# Design review: a minibinder for a prophage transcriptional regulator

The target was a bacterial prophage transcriptional regulatory protein, or possibly one domain of it.

Target sequence: MKAYWDSLTKEQQGELAGKVGSTPGYLRLVFNGYKKASFVLAKKLEQYTSGAITKSDLRPDIYPKD

Starting binder, 86 residues: NNQYAGESAGARKARIERIIISTVAQSILLVIEAGAKLTKKLIFDDVRAQLDGKGEEVDEKLFNRVATRAWNRVTAENKHAIAALQ

Co-folded model of the target and the binder:
């Protein structure tokens, strides 16, 4: 997850944060593993990253990986 | 970036309450859909994470009152689906 976030430009980071109703600072913490995304945020991140980051990546506690 | 600049305290409280209520409902349904174990702690932690992700700090008394009321309502409305998980 960290590598994906670091591959985005500052503008792309801001656009993703806006689309999911969060902030770039908070998403940085989520993608670096310091904060746990809510289930709603995890679903939105999967949607707006087109599956590059999945809800199973973000919440493996309720969404088992294949 | 604060899109809510100029918001009254009453309007902010109402907005925060709507976030709590809607997130309790959405989180419960997502846990049911996933077939995972539903607990009050899981849902309340999830609602707190949602508020944190939106940059909102909420008074603990307000959170507990609103989240508990929503939890009781939504679990009652979905008791058959929840029972099927147990």
């Amino acid at each position: 997850m960290k590598a994906y976030w670091d591959s985005l430009t500052k503008e792309q980071q801001g656009e993703l944060a806006g689309k999911v109703g969060s902030t770039p600072g908070y998403l940085r913490l989520v993608f670096n593993g310091y904060k746990k995304a809510s289930f709603v945020l995890a679903k939105k991140l999967e949607q707006y990253t087109s599956g590059a980051i999945t809800k199973s990546d973000l919440r493996p506690d309720i969404y088992p990986k294949d | 970036n604060n899109q809510y600049a100029g918001e009254s305290a009453g309007a902010r409280k109402a907005r925060i309450e709507r976030i709590i209520i809607s997130t309790v409902a959405q989180s419960i349904l997502l846990v049911i859909e996933a077939g995972a174990k539903l607990t009050k702690k899981l849902i309340f932690d999830d609602v707190r994470a949602q508020l944190d992700g939106k940059g909102e700090e909420v008074d603990e008394k307000l959170f507990n009152r609103v989240a508990t009321r929503a939890w009781n309502r939504v679990t009652a409305e979905n008791k058959h689906a929840i029972a099927a998980l147990q």

The site centred on a target helix bearing Phe39, Val40, Lys43 and Lys44. Target loops supplied Ser22, Lys35, Ser38, Arg59, Ile62 and Tyr63, and another helix supplied Tyr26. The binder faced this surface with its first two helices.

All structures and binding effects here were predicted by computation, not measured in a laboratory. At each step, a script made substitutions in the template, the best binder so far.

## Step 1: leucine 42 to threonine, aspartate 46 to glutamate, glutamine 50 to leucine

On binder helix 2, Leu42 rested against target Phe39. Asp46 hydrogen-bonded to the Phe39 backbone and paired with target Arg59, while Gln50 hydrogen-bonded to target Ser38. Predicted affinity was far lower after the substitutions. Glu46 preserved the aspartate's contacts, but Thr42 lost Phe39 and Leu50 could not bond to Ser38. Either loss may have mattered.

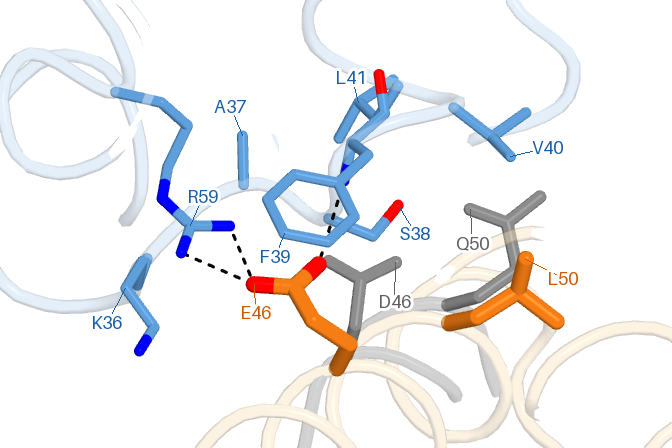
Aspartate 46 to glutamate and glutamine 50 to leucine near target Ser38, Phe39 and Arg59, with old side chains gray, new ones orange and target residues blue. In every panel, a dashed line is a polar contact in that particular model; a bond that most other predictions lack is treated as absent in the text.

## Step 2: leucine 30 to phenylalanine, aspartate 46 to glutamate, glutamine 50 to asparagine

Leu30, on binder helix 1, touched target Phe39, Val40 and Lys43, while Asp46 and Gln50 met target Ser38. This variant also had far lower predicted affinity. Phe30 kept the same partners, but the shorter Asn50 lost the Ser38 hydrogen bond. Insufficient reach at 50 or extra bulk at 30 were plausible causes.

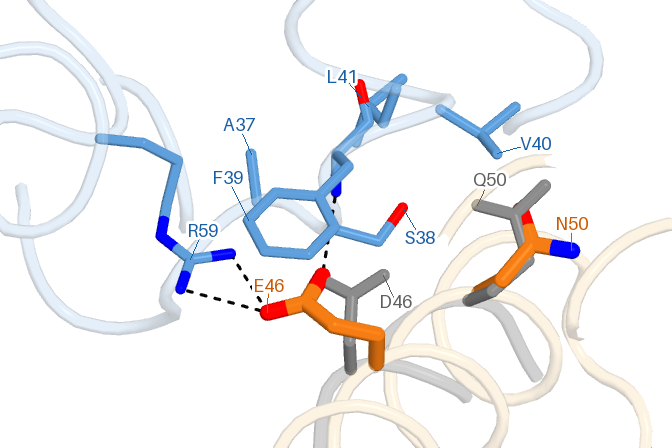
Aspartate 46 to glutamate and glutamine 50 to asparagine near target Ser38, Phe39 and Val40.

## Step 3: alanine 81 to valine

Ala81, on binder helix 3, had no lasting contact with the target. Predicted affinity was essentially unchanged, probably because valine also stayed off the interface.

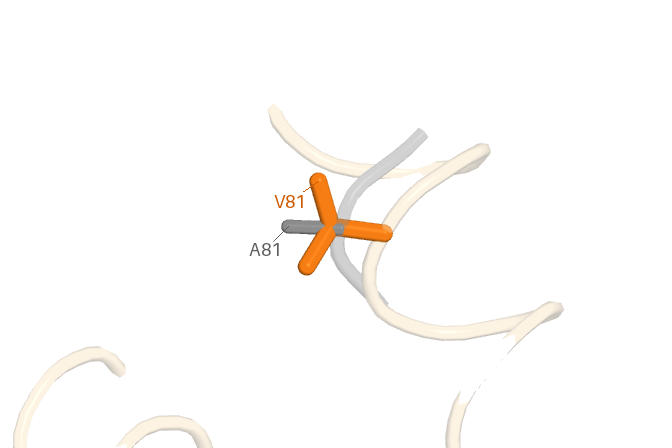
Alanine 81 to valine, with no target residue nearby.

## Step 4: valine 31 to glutamine

Binder Val31 lay against target Phe39. With glutamine there, predicted affinity was much lower. Gln31 kept that contact and hydrogen-bonded to target Tyr63, but binder Ala34 and Ala36 parted from target Tyr63 and Ile62, and the salt bridge to target Arg59 disappeared. The longer, polar side chain apparently disturbed more than its new bond repaid.

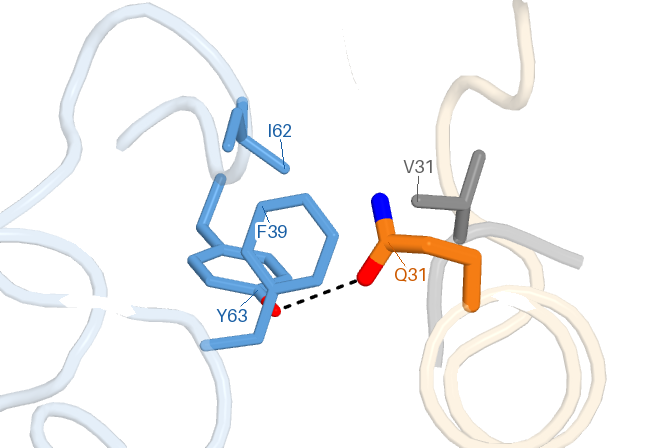
Valine 31 to glutamine beside target Phe39, Ile62 and Tyr63.

## Step 5: glutamate 33 to aspartate

Glu33, on binder helix 1, only grazed target Lys43. Shortening it gave lower predicted affinity. Asp33 had no stable partner, and binder Gln50 lost touch with target Val40. Weaker attraction to the lysine was possible, though so marginal a contact explained little.

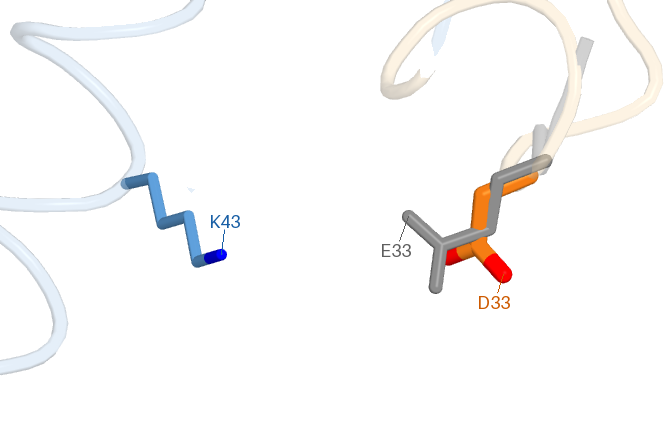
Glutamate 33 to aspartate near target Lys43.

## Step 6: leucine 30 to isoleucine, aspartate 46 to glutamine, glycine 53 to isoleucine

Binder Leu30 and Asp46 both met target Phe39, and the Gly53 backbone hydrogen-bonded to target Ser22. Predicted affinity came out far lower. Ile53 touched target Ser22, Tyr26 and Leu41 but lost that bond, Ile30 exchanged target Val40 for Tyr63, and Gln46 formed no salt bridge. Several other contacts shifted, suggesting that the branched side chains altered how the helices sat.

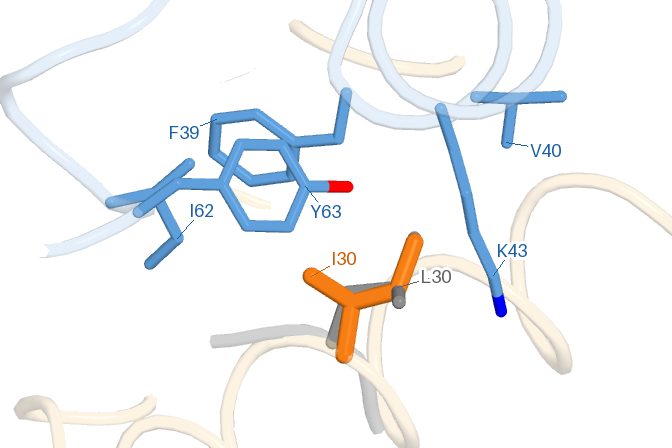
Leucine 30 to isoleucine among target Phe39, Val40, Lys43 and Tyr63.

## Step 7: aspartate 52 to glutamate

Asp52, on binder helix 2, leaned on target Tyr26 and formed a salt bridge with target Lys35. Predicted affinity was higher with glutamate, and this variant became the template. Glu52 retained both interactions and added packing against Lys35, although binder Ala49 lost its backbone bond to Tyr26. The extra methylene probably let the acid meet the lysine more comfortably.

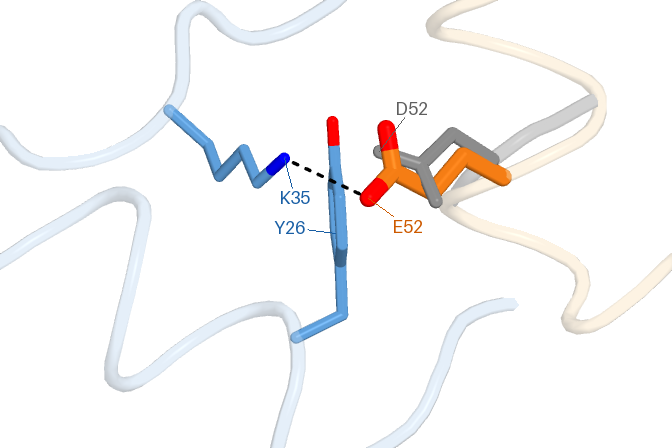
Aspartate 52 to glutamate beside target Tyr26 and Lys35.

## Step 8: leucine 42 to tryptophan, glutamate 52 to arginine, glycine 53 to tryptophan

The original residues engaged target Phe39, Lys35 and Ser22, respectively. Replacing them left predicted affinity far lower. The binder could not be placed reliably, so crowding by the tryptophans and repulsion between Arg52 and target Lys35 remained conjectures.

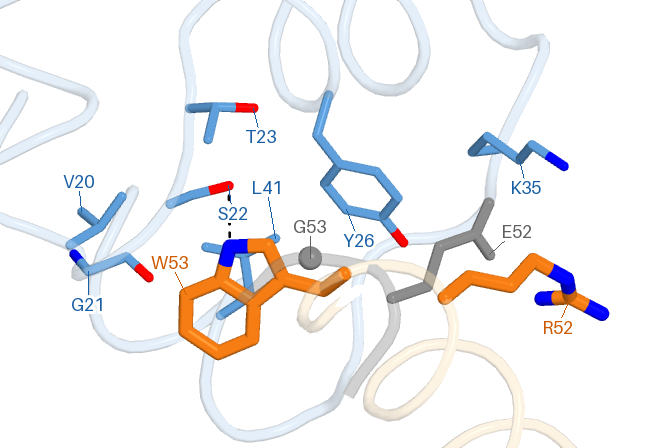
Glycine 53 to tryptophan and glutamate 52 to arginine near target Ser22, Tyr26 and Lys35.

## Step 9: aspartate 46 to isoleucine, glutamine 50 to serine, glycine 53 to methionine

These binder positions supplied hydrogen bonds to target Phe39, Ser38 and Ser22. Much lower predicted affinity followed, again without a dependable model of the complex. Disturbing several polar contacts together may have unseated helix 2.

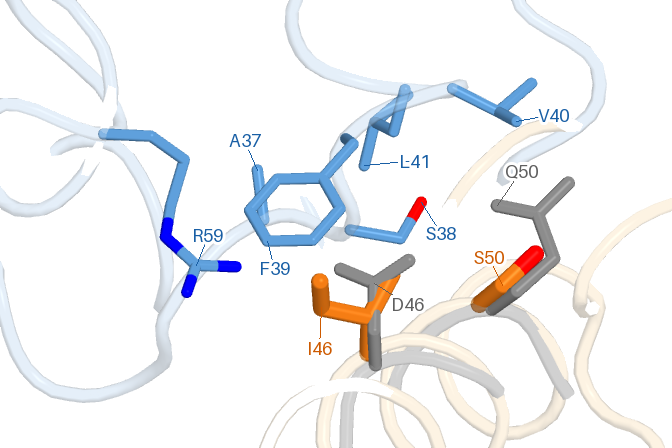
Aspartate 46 to isoleucine and glutamine 50 to serine, overlaid on the template's pose near target Ser38, Phe39 and Arg59.

## Step 10: glutamine 26 to glutamate, aspartate 46 to serine, glutamine 50 to glutamate

Binder Gln26 and Gln50 touched target Val40, with Gln50 also bonding to target Ser38, and Asp46 paired with target Arg59. The combination had higher predicted affinity and was carried forward. Both glutamates touched Val40, Glu50 kept the Ser38 bond, and Ser46 held the target Phe39 backbone without the salt bridge. Binder Ala49 regained its bond to target Tyr26. Added negative charge near target Lys43 and Lys44 may have helped, but no substitution was tested alone.

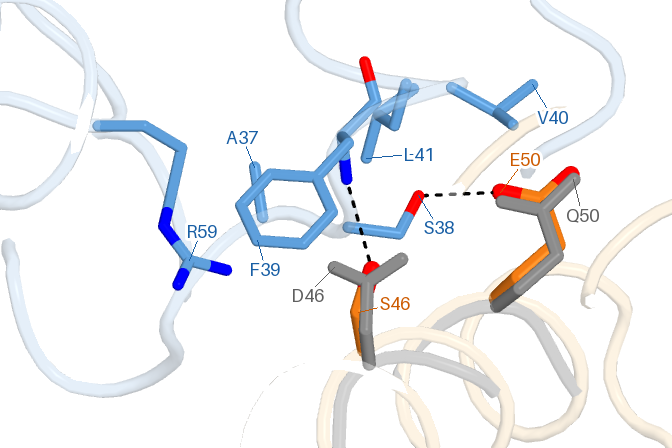
Aspartate 46 to serine and glutamine 50 to glutamate near target Ser38, Phe39 and Val40.

## Step 11: lysine 13 to arginine

Lys13, on binder helix 1, lay outside the interface. The substitution made no appreciable difference to predicted affinity and was not kept. Arginine preserved the charge and likewise found no partner.

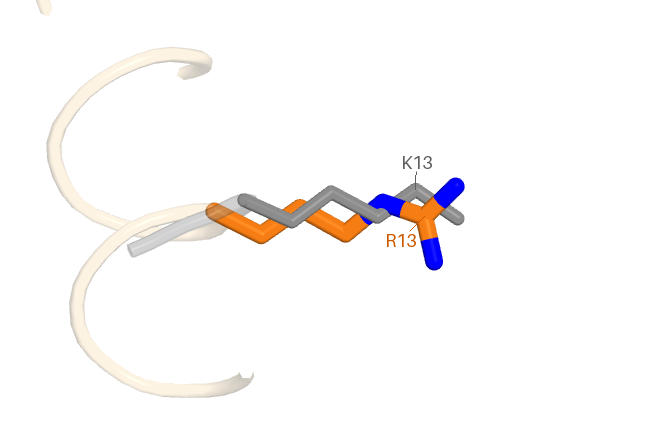
Lysine 13 to arginine, with no target residue in range.

## Step 12: alanine 49 to glutamine, valine 74 to serine, leucine 85 to valine

Binder Ala49 touched target Ser38 and bonded through its backbone to target Tyr26, whereas Val74 and Leu85, on helix 3, made no persistent target contact. Predicted affinity was higher, and all three substitutions entered the template. Gln49 stayed against Ser38 and traded the Tyr26 bond for one to target Arg59. That new bond was the likeliest contributor, although indirect effects from helix 3 could not be excluded.

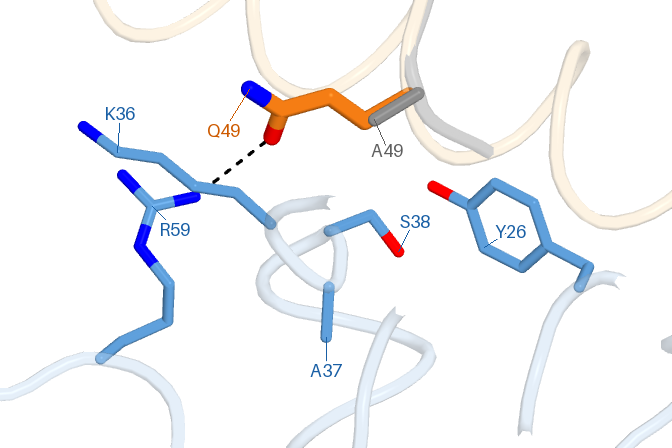
Alanine 49 to glutamine among target Tyr26, Ser38 and Arg59.

## Step 13: leucine 30 to tryptophan

Binder Leu30 sat against target Phe39 and Val40. Tryptophan made predicted affinity far lower. It kept both partners and reached target Lys43, so lost contacts offered no explanation. The large ring may have fitted poorly where leucine's shape suited the surface.

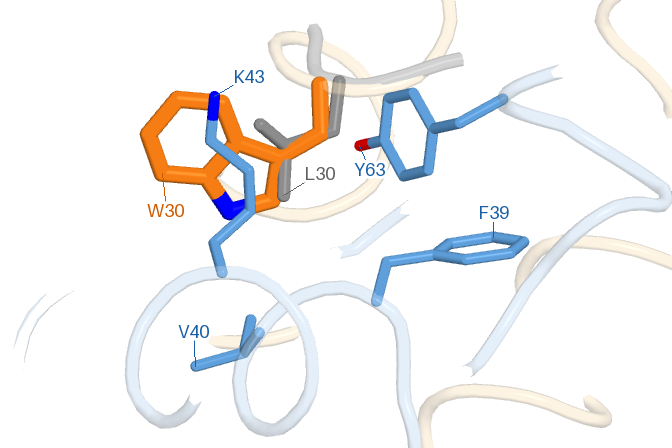
Leucine 30 to tryptophan beside target Phe39, Val40 and Lys43.

## Step 14: alanine 36 to threonine, isoleucine 43 to methionine, glutamate 52 to serine

Ala36, in a binder loop, touched target Ile62, binder Ile43 brushed target Phe39, and Glu52 paired with target Lys35. The result was lower predicted affinity. Thr36 gained a hydrogen bond to the Ile62 backbone and contact with target Pro64, while Met43 remained peripheral. Ser52 lost the salt bridge, which possibly outweighed those gains.

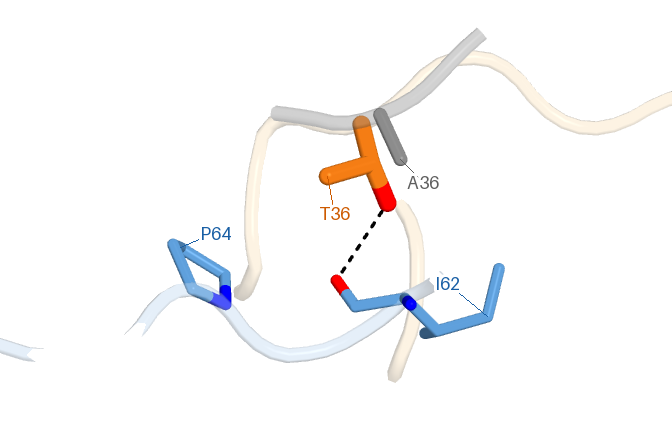
Alanine 36 to threonine beside target Ile62 and Pro64.

## Step 15: isoleucine 21 to threonine, glutamate 26 to alanine, glutamate 52 to aspartate

Binder Ile21 was off the interface, Glu26 by now formed a salt bridge with target Lys43, and Glu52 paired with target Lys35. Predicted affinity stayed about level, leaving the template unchanged. Ala26 lost its bridge, while Asp52 retained one. The Lys43 pairing therefore seemed dispensable, and glutamate's earlier advantage at 52 was not evident in this combination.

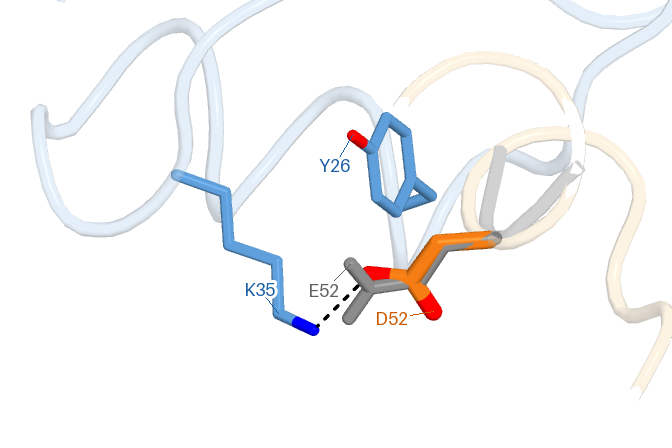
Glutamate 52 to aspartate beside target Tyr26 and Lys35.

## Step 16: alanine 36 to proline, serine 46 to aspartate, glutamate 50 to arginine

In the template, these residues contacted target Ile62, Phe39 and Ser38, respectively. Predicted affinity was far lower for the variant. Pro36 and Asp46 held their partners, but Arg50 abandoned Ser38 for the target Val20 backbone and approached target Lys44. The lost bond and repulsion between positive charges were the likely problems.

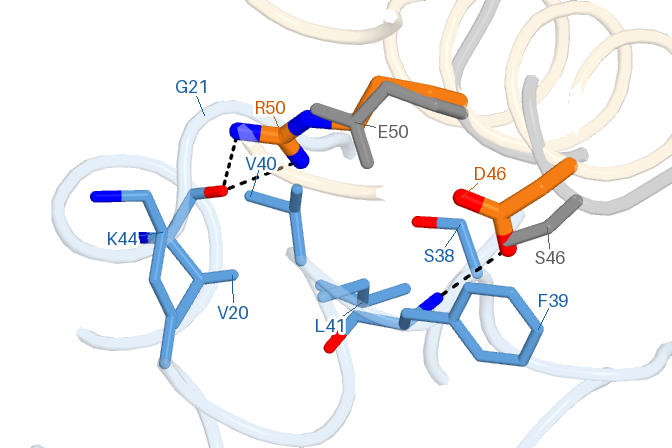
Glutamate 50 to arginine and serine 46 to aspartate near target Val20, Ser38, Phe39 and Lys44.

## Step 17: lysine 54 to arginine

Lys54, on binder helix 2, sat near the similarly charged target Lys44. Predicted affinity hardly moved, and the template kept lysine. Arg54 presumably left any repulsion in place.

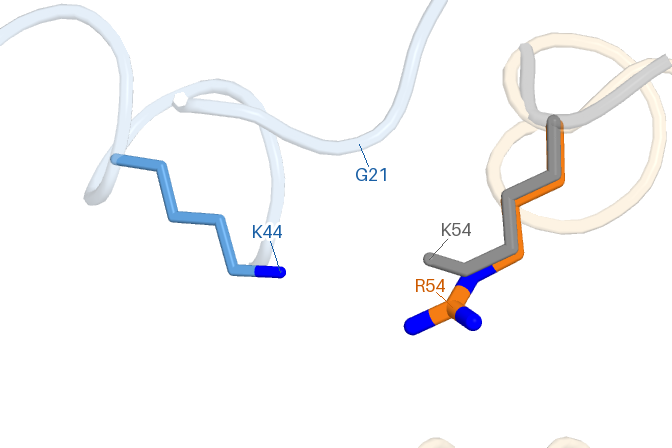
Lysine 54 to arginine near target Gly21 and Lys44.

## Step 18: glutamine 49 to threonine, glutamate 52 to valine, lysine 54 to leucine

Binder Gln49 bonded to target Arg59, Glu52 paired with target Lys35, and Lys54 neighboured target Lys44. Together the substitutions gave much lower predicted affinity. Leu54 removed the like-charge pairing, but Thr49 and Val52 lost the links to Arg59 and Lys35, probably the greater cost.

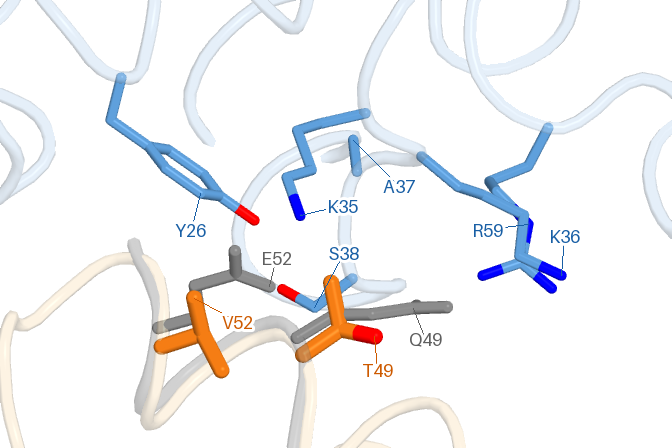
Glutamine 49 to threonine and glutamate 52 to valine near target Tyr26, Lys35 and Arg59.

## Step 19: serine 46 to alanine

Binder Ser46 touched target Phe39 and hydrogen-bonded to its backbone. Predicted affinity was about the same with alanine, so serine stayed. Ala46 kept the packing without the bond, suggesting that a small side chain sufficed here.

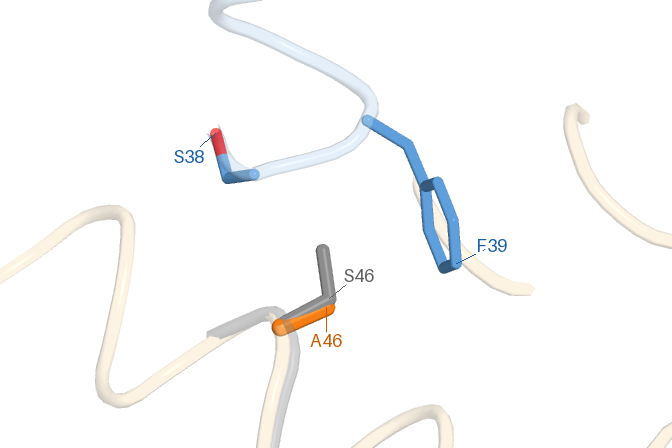
Serine 46 to alanine beside target Ser38 and Phe39.

## The resulting design

The best design was the template from step 12, with far higher predicted affinity than the start and a confidently modelled interface. It carried Glu26, Ser46, Gln49, Glu50, Glu52, Ser74 and Val85.

Final sequence: NNQYAGESAGARKARIERIIISTVAESILLVIEAGAKLTKKLIFDSVRQELEGKGEEVDEKLFNRVATRAWNRSTAENKHAIAAVQ

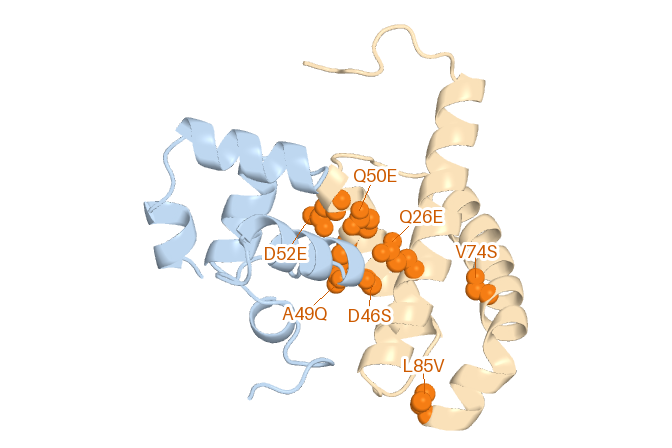
The final complex, with the target pale blue, the binder pale orange and side chains differing from the start as orange spheres.

## What this target wanted from a binder

The predictions favored compact aliphatic side chains around target Phe39, namely binder Leu30, Val31 and Leu42, with Ala34 and Ala36 meeting target Tyr63 and Ile62. At binder position 46, serine or alanine served about equally.

Along helix 2, they favored long polar side chains: Gln49 reaching target Arg59, Glu50 bonding to target Ser38, and an acid at 52, probably best glutamate, pairing with target Lys35. Gly53 seemed worth preserving beside target Ser22, although it was never changed alone.

The clearest things to avoid were tryptophan at binder position 30, glutamine at 31 and aspartate at 33, each of which lowered predicted affinity by itself. Combinations that lost the Ser38 bond, removed the acid at 52 or enlarged residue 53 were also disfavored, even when they gained contacts elsewhere.